# Mutating a minibinder against bacterial thioredoxin

The target is bacterial thioredoxin.

Target sequence: MVRETNEETFDQEIKQGVALVDFFATWCPPCKIMHPVVEEISKEYEGKAKVLKVDVDRNPELAMRYSIMSVPTFIIFKDGDISSGVIGAVPKSELTKRIDEALGKK

Starting minibinder: SEVRRLIRRIDRVLDEAEDIIDEVRNDEDARELYFQAETVERTLRQFKRLLRRNRDRDDNKLRLIILQTEFVIDQFNDIAEDLEERYRRRRR

Folding the sequences together gives this model.
Amino acid sequence: MVRETNEETFDQEIKQGVALVDFFATWCPPCKIMHPVVEEISKEYEGKAKVLKVDVDRNPELAMRYSIMSVPTFIIFKDGDISSGVIGAVPKSELTKRIDEALGKK
Amino acid sequence: SEVRRLIRRIDRVLDEAEDIIDEVRNDEDARELYFQAETVERTLRQFKRLLRRNRDRDDNKLRLIILQTEFVIDQFNDIAEDLEERYRRRRR
């Protein structure tokens, strides 16, 4: 299950371990396309990595902090630091390979 | 400087992205690569502007802009590899 986070809880959510964060907007058609893909990832990585989402219109400070220039933007964090990311609608494998890299696989 | 070098990398990637976009524009089998390349191009132009506006900073904000620019360039490299692989298969 993908958990929505916000400016109050975000830093604590990404502080430890690996997190995939989906920066999205409700008006964004490619975000809707990626929603089920991100849900699949959340189920597959349960217990291994957190999967979070951030509404950029409701959380402008986070969007500004990470210079979110387009949606969707996916950022993978490791222990609070940016590990990698991708922009736009992408195949599931583009996200999982980056999560795996952050987890130390391969 | 690091920012100047990164802007030059962006310019090279933008040139290559325009070539990819032109090459695949009317190729129905490569439609997803077309959209990905366009997204990368638009986003790199925005990061180029951010780098210029923030080039004199020596704080975490500039560092984050640089890191995000670098992962968008890495994503572009994935797009270019995918295109090259597809066209090699089509020639065979």

All structures and binding effects described here are computed, not measured.

## Around the target's Ile87 and Ser67

Binder Val40, on helix 2, only grazes target Ile87. Does V40Y damage the interface?

Result: Yes, predicted binding suffers badly. No reliable bound structure emerges, perhaps because the ring is too bulky here.

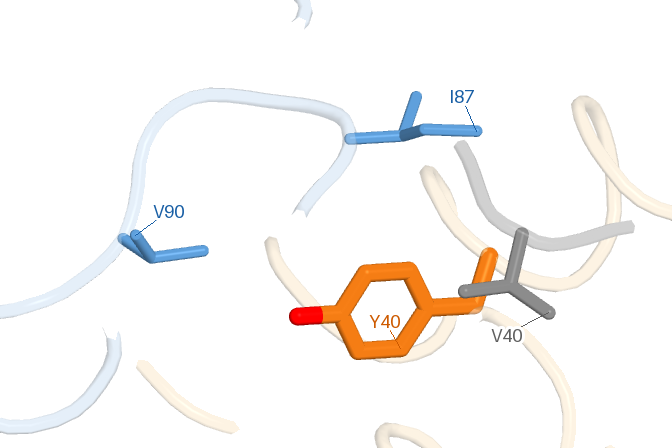
V40Y near target Ile87 and Val90, with the old side chain gray, the new one orange and target residues blue. Only one of the repeated predictions is pictured each time, with dashes for its possible hydrogen bonds; only those that persist from model to model count as bonds in the text.

Binder Gln75, on helix 3, lies against target Val86 and hydrogen-bonds to the Ile87 backbone. Would Q75T hold the target more firmly?

Result: No, far less firmly, by prediction. The placement becomes uncertain, and threonine is probably too short to reach that backbone.

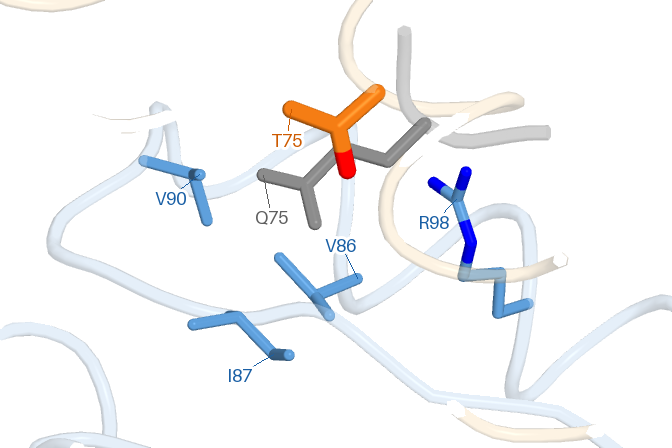
Q75T near target Val86, Ile87, Val90 and Arg98.

What is the outcome of Q75E, at the same contact with target Val86 and Ile87?

Result: A large predicted reduction, with no dependable binding mode. Glutamate keeps the length but adds charge and cannot donate a hydrogen bond, suggesting that the amide matters.

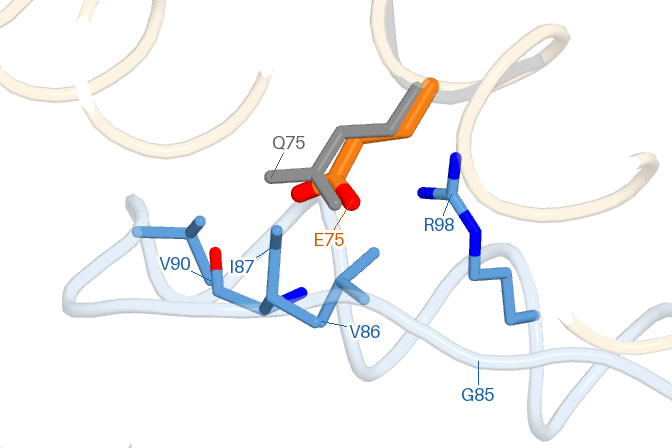
Q75E overlaid on the earlier pose, near target Val86, Ile87 and Arg98.

Binder Lys61, on helix 3, hydrogen-bonds to target Ser67 and the backbone of target Met64. Is K61L a gain, a loss or a wash?

Result: A predicted loss. Leucine merely brushes Ser67, and the missing hydrogen bonds may explain the drop, though helix 2 contacts also shift.

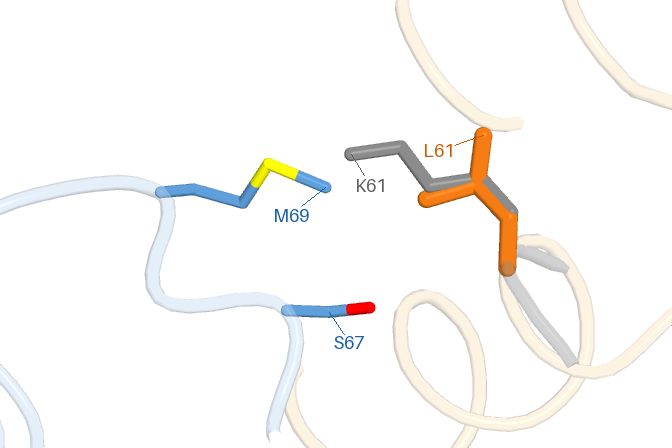
K61L near target Ser67 and Met69.

Does Q75W, replacing the glutamine that meets target Val86 and Ile87, harm the interface?

Result: Yes, binding likely suffers greatly. The complex cannot be modelled with confidence, and the rigid indole probably cannot reproduce glutamine's fit.

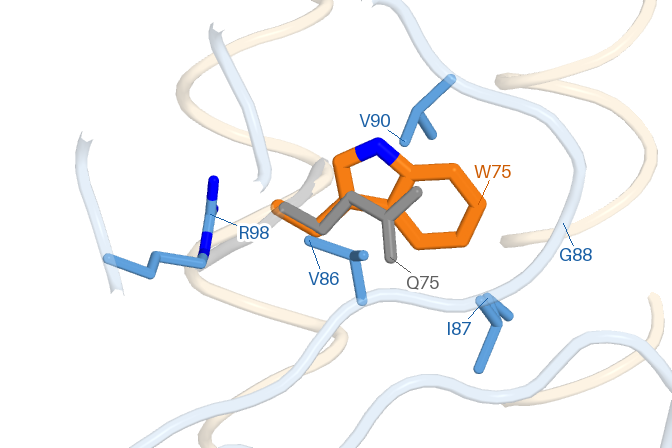
Q75W overlaid on the earlier pose, near target Val86, Ile87 and Gly88.

## Helix 3 along the target's strands and helices

Binder Val3 makes no lasting target contact, Phe71 covers target Ile75, Ile82, Ser84 and Gly85, and Gln75 meets target Val86 and Ile87. Would V3I/F71D/Q75F tighten the grip?

Result: No, the predicted grip is far weaker, with no settled placement. Losing either the ring at 71 or the amide at 75 could be responsible.

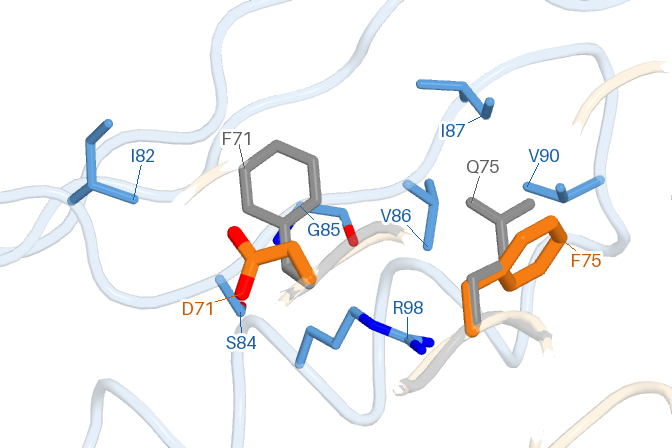
F71D and Q75F overlaid on the earlier pose, near target Ile82 and Ser84 through Ile87.

What does F71Y alone do, where the binder's ring covers target Ile75, Ile82, Ser84 and Gly85?

Result: No meaningful shift is predicted, so the starting design remains the running best. Tyrosine covers the same residues, suggesting that the ring does the work.

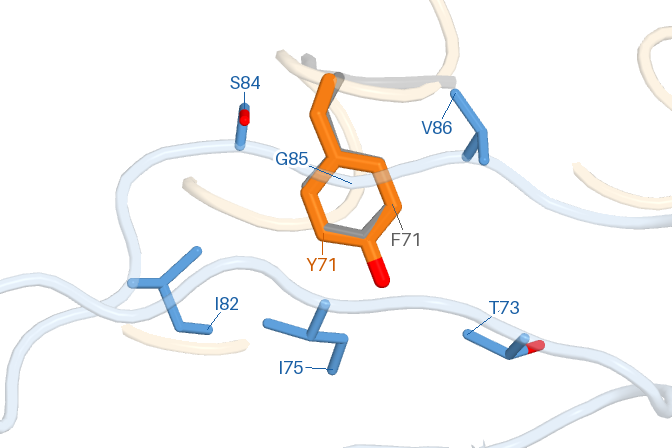
F71Y near target Ile75, Ile82, Ser84 and Gly85.

Binder Asp78 forms salt bridges with target Lys97 and Arg98, close to the like-charged Glu94. For D78Y, gain, loss or wash?

Result: A loss, as modelled. Tyrosine rests against these helix residues, and binder Asp74 now pairs with Arg98. This apparently fails to offset the loss of Asp78's salt bridges and of binder Lys61's hydrogen bonds.

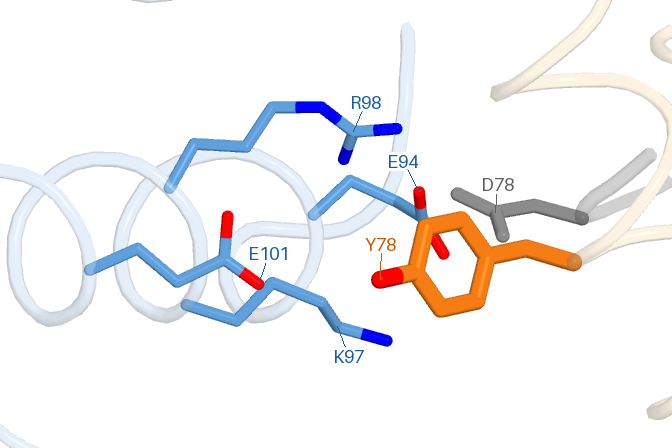
D78Y near target Glu94, Lys97 and Arg98.

Binder Leu64, on helix 3, leans on target Ile82. Does L64M hurt the interface?

Result: No, it likely benefits binding greatly, and this mutant becomes the running best. Methionine keeps Ile82 and also reaches target Tyr66 and Ser67, plausibly because it is longer and more flexible.

The wider interface adjusts too. Binder Gln36 meets target Pro91, Asn60 bonds to the target's Arg65 backbone, and Ile65 meets target Met69. Binder Thr39 and Gln46 lose their packing, and Lys61 its backbone bond.

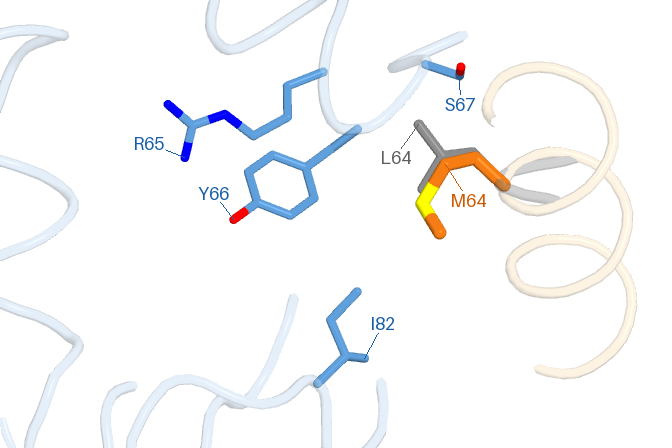
L64M near target Tyr66, Ser67 and Ile82.

In this running best, binder Phe71 lies over target Ile82, Ser84 and Gly85. Would F71E bind more firmly?

Result: No, much less firmly, in the prediction, and no convincing complex forms. Burying a charge against this uncharged strand surface is probably costly.

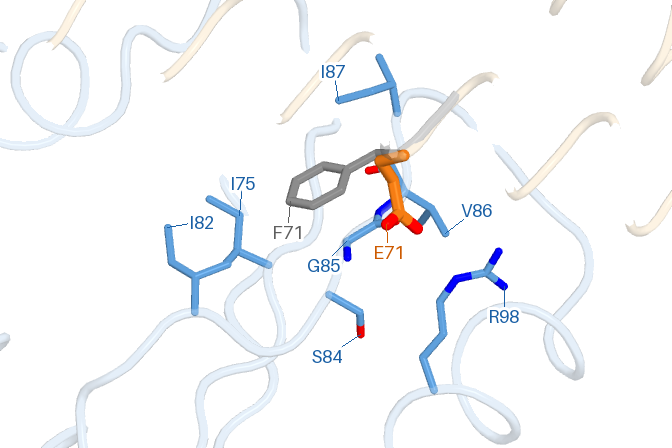
F71E overlaid on the earlier pose, near target Ile82, Ser84 and Gly85.

## The target's Ile87 and the loop beyond it

Binder Thr39, on helix 2, now has no persistent partner on the target. What is the outcome of T39Q?

Result: A predicted improvement, making L64M/T39Q the running best. Glutamine lies against target Gly88 and hydrogen-bonds to the Ala89 backbone, as binder Gln36 now also does. Its extra length seems to bring the loop's exposed backbone within reach.

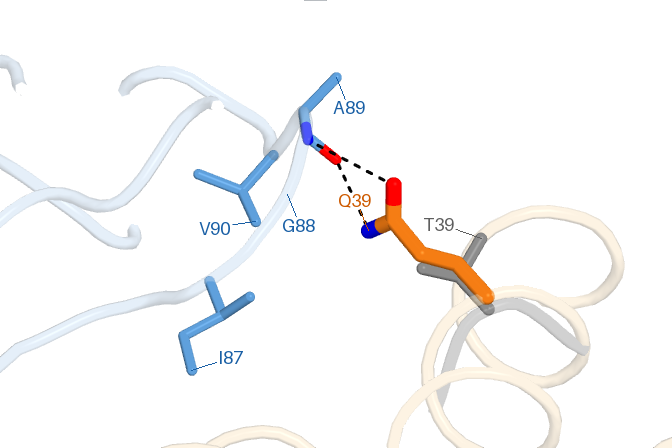
T39Q near target Ile87, Gly88, Ala89 and Val90.

Binder Gln36 bonds to the target's Ala89 backbone and rests on Pro91. Is Q36V a gain, a loss or a wash?

Result: A large predicted loss. Valine makes no stable target contact, probably being too short for the loop, and binder Phe71 slips off target Ile82.

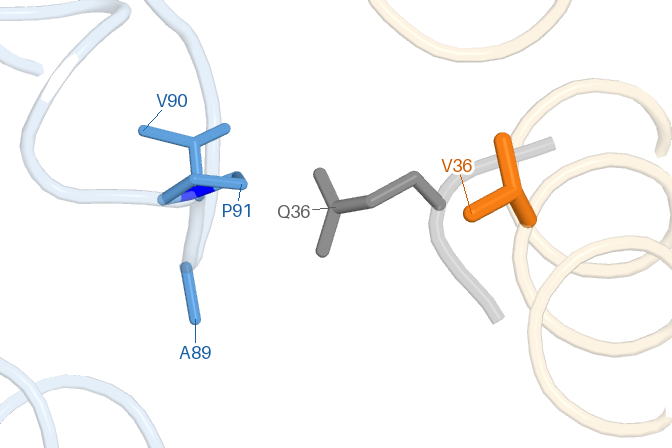
Q36V near target Ala89, Val90 and Pro91.

Binder Gln36 meets target Ala89 and Pro91, and Phe71 covers target Ile82, Ser84 and Gly85. Binder Gln68 bonds to the backbone of target Tyr66 and Ser67 and touches Ile87. Does Q36I/Q68R/F71H damage the interface?

Result: Yes, binding likely suffers severely. No trustworthy arrangement is found, and since the mutations come together, none can be singled out.

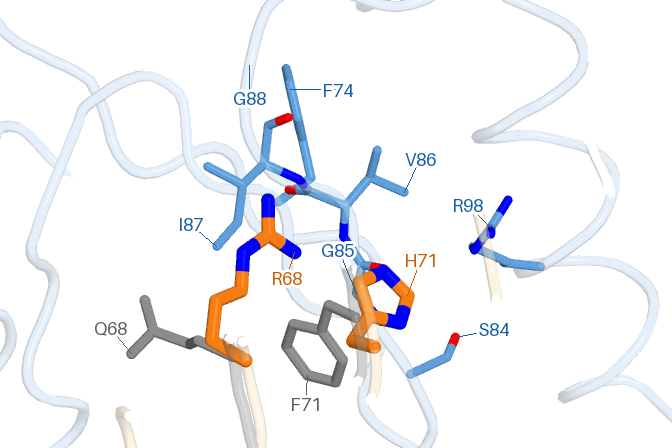
Q68R and F71H overlaid on the earlier pose, near target Ser84 through Gly88.

## Around the target's Ser67, Met69 and Arg98

Binder Ile65, on helix 3, sits against target Met69. Would I65P hold on more firmly?

Result: No, less firmly, by prediction. Proline touches target Ser67 instead, while binder Gln36 and Gln39 lose their bonds to target Ala89. Proline may distort the helix and shift the whole binder.

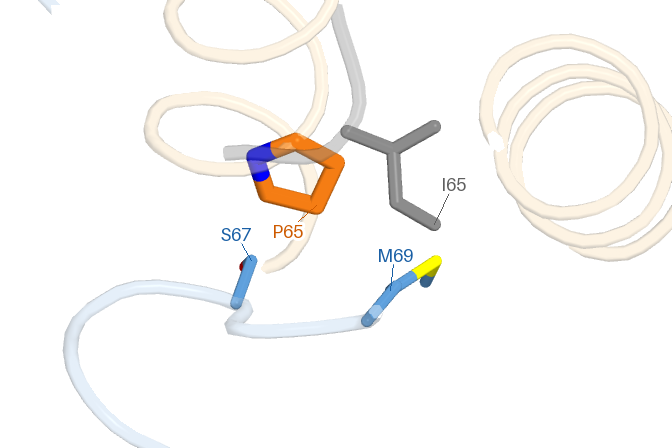
I65P near target Ser67 and Met69.

Binder Lys61 now only skims target Ser67 and Met69. What is the outcome of K61R?

Result: No meaningful predicted shift, and Lys61 stays. Arginine is just as peripheral, and either long, basic side chain seems acceptable.

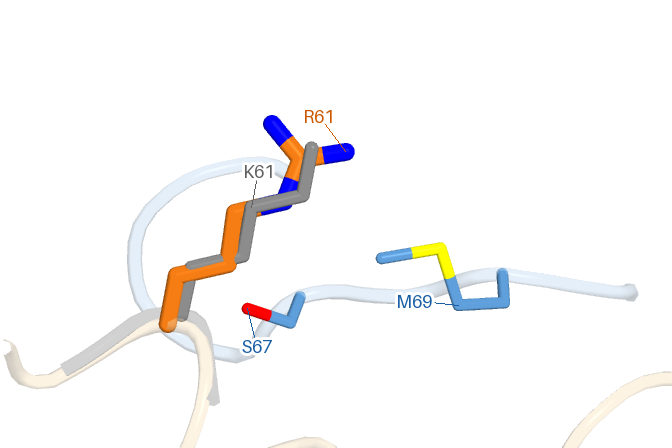
K61R near target Ser67 and Met69.

Binder Met64 nestles against target Tyr66, Ser67 and Ile82. For M64Y, gain, loss or wash?

Result: A predicted wash, so methionine stays. Tyrosine contacts target Arg65, Tyr66 and Ile82, and binder Glu32 meets target Pro91. The new packing may offset the backbone bonds lost by binder Gln36 and Asn60.

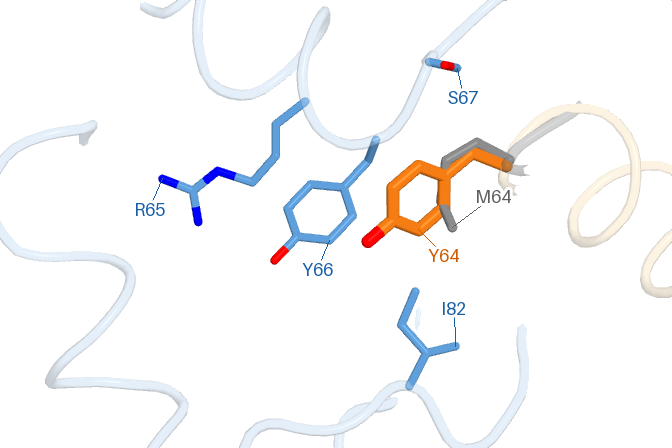
M64Y near target Arg65, Tyr66, Ser67 and Ile82.

Binder Met64 touches target Tyr66, Ser67 and Ile82, Phe71 covers target Ile82, Ser84 and Gly85, and Asp78 pairs with target Lys97 and Arg98. Does M64I/F71T/D78N harm the interface?

Result: Yes, predicted binding suffers heavily. Neither Ile64 nor Thr71 reaches target Ile82, Asn78 cannot form salt bridges, and the bonds to target Ala89 disappear. Any of these losses could contribute.

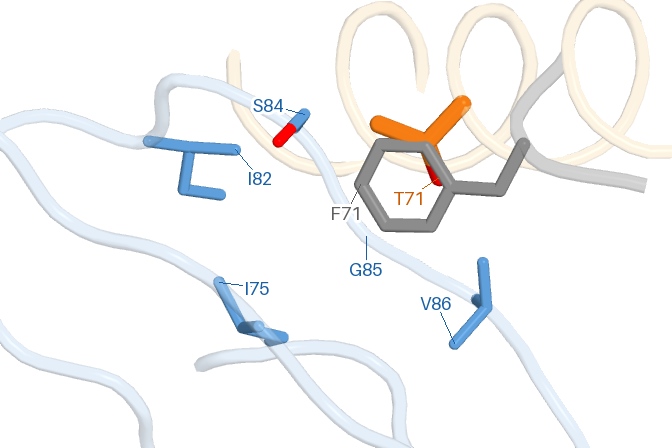
F71T near target Ile82, Ser84 and Gly85.

Binder Gln46 hardly touches target Met69 and Ser70, Asp74 just grazes target Arg98, and Arg86 has no regular target contact. Would Q46K/D74R/R86V bind more firmly?

Result: Yes, more firmly, as computed, and it becomes the running best. Lys46 lies along target Met69 and hydrogen-bonds to its backbone. Arg74 rests on target Arg98 and forms a salt bridge with Glu101, despite the like charges of Lys97 and Arg98. Val86 stays off the interface. The new contacts plausibly help, but no mutation is tested alone.

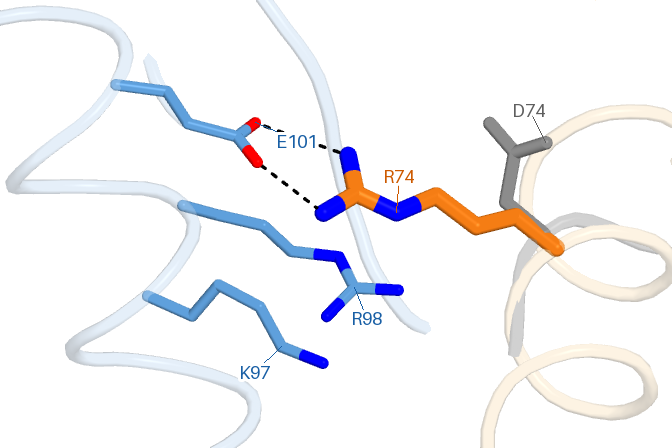
D74R near target Lys97, Arg98 and Glu101.

## The whole interface

The best design overall carries T39Q/Q46K/L64M/D74R/R86V. It is predicted to bind far better than the starting design, with a confidently modelled interface.

Final sequence: SEVRRLIRRIDRVLDEAEDIIDEVRNDEDARELYFQAEQVERTLRKFKRLLRRNRDRDDNKLRMIILQTEFVIRQFNDIAEDLEEVYRRRRR

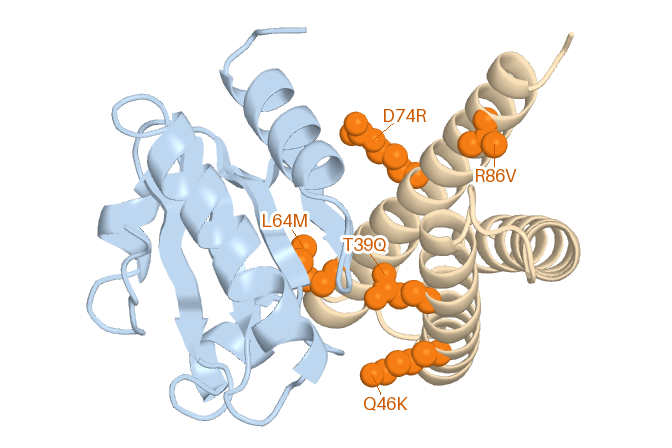
The final complex, with the target pale blue, the binder pale orange and the side chains that differ from the start as orange spheres.

What does this thioredoxin want from a binder? The predictions favor glutamines that reach its exposed backbone: binder Gln75 at target Ile87, and binder Gln36 and Gln39 at target Ala89. Binder Gln68 plays a similar part at target Tyr66 and Ser67, though it is never mutated alone.

For packing, they favor phenylalanine or tyrosine at binder position 71, over target Ser84 and Gly85, and methionine or tyrosine at 64, spanning target Tyr66 and Ile82. Binder Phe47, Leu50 and Ile65 supply nonpolar contact with target Met69, and Thr43, Phe47 and Val72 with target Ile87.

Among charged residues, they favor aspartate at binder position 78, facing target Lys97 and Arg98, and accept lysine or arginine at 61. Binder Lys46 and Arg74 are supported only as part of a combined mutant.

The predictions argue against replacing binder Gln75, and against a short nonpolar residue at 36, a bulky ring at 40 or 78, leucine at 61, proline at 65 or an acid at 71.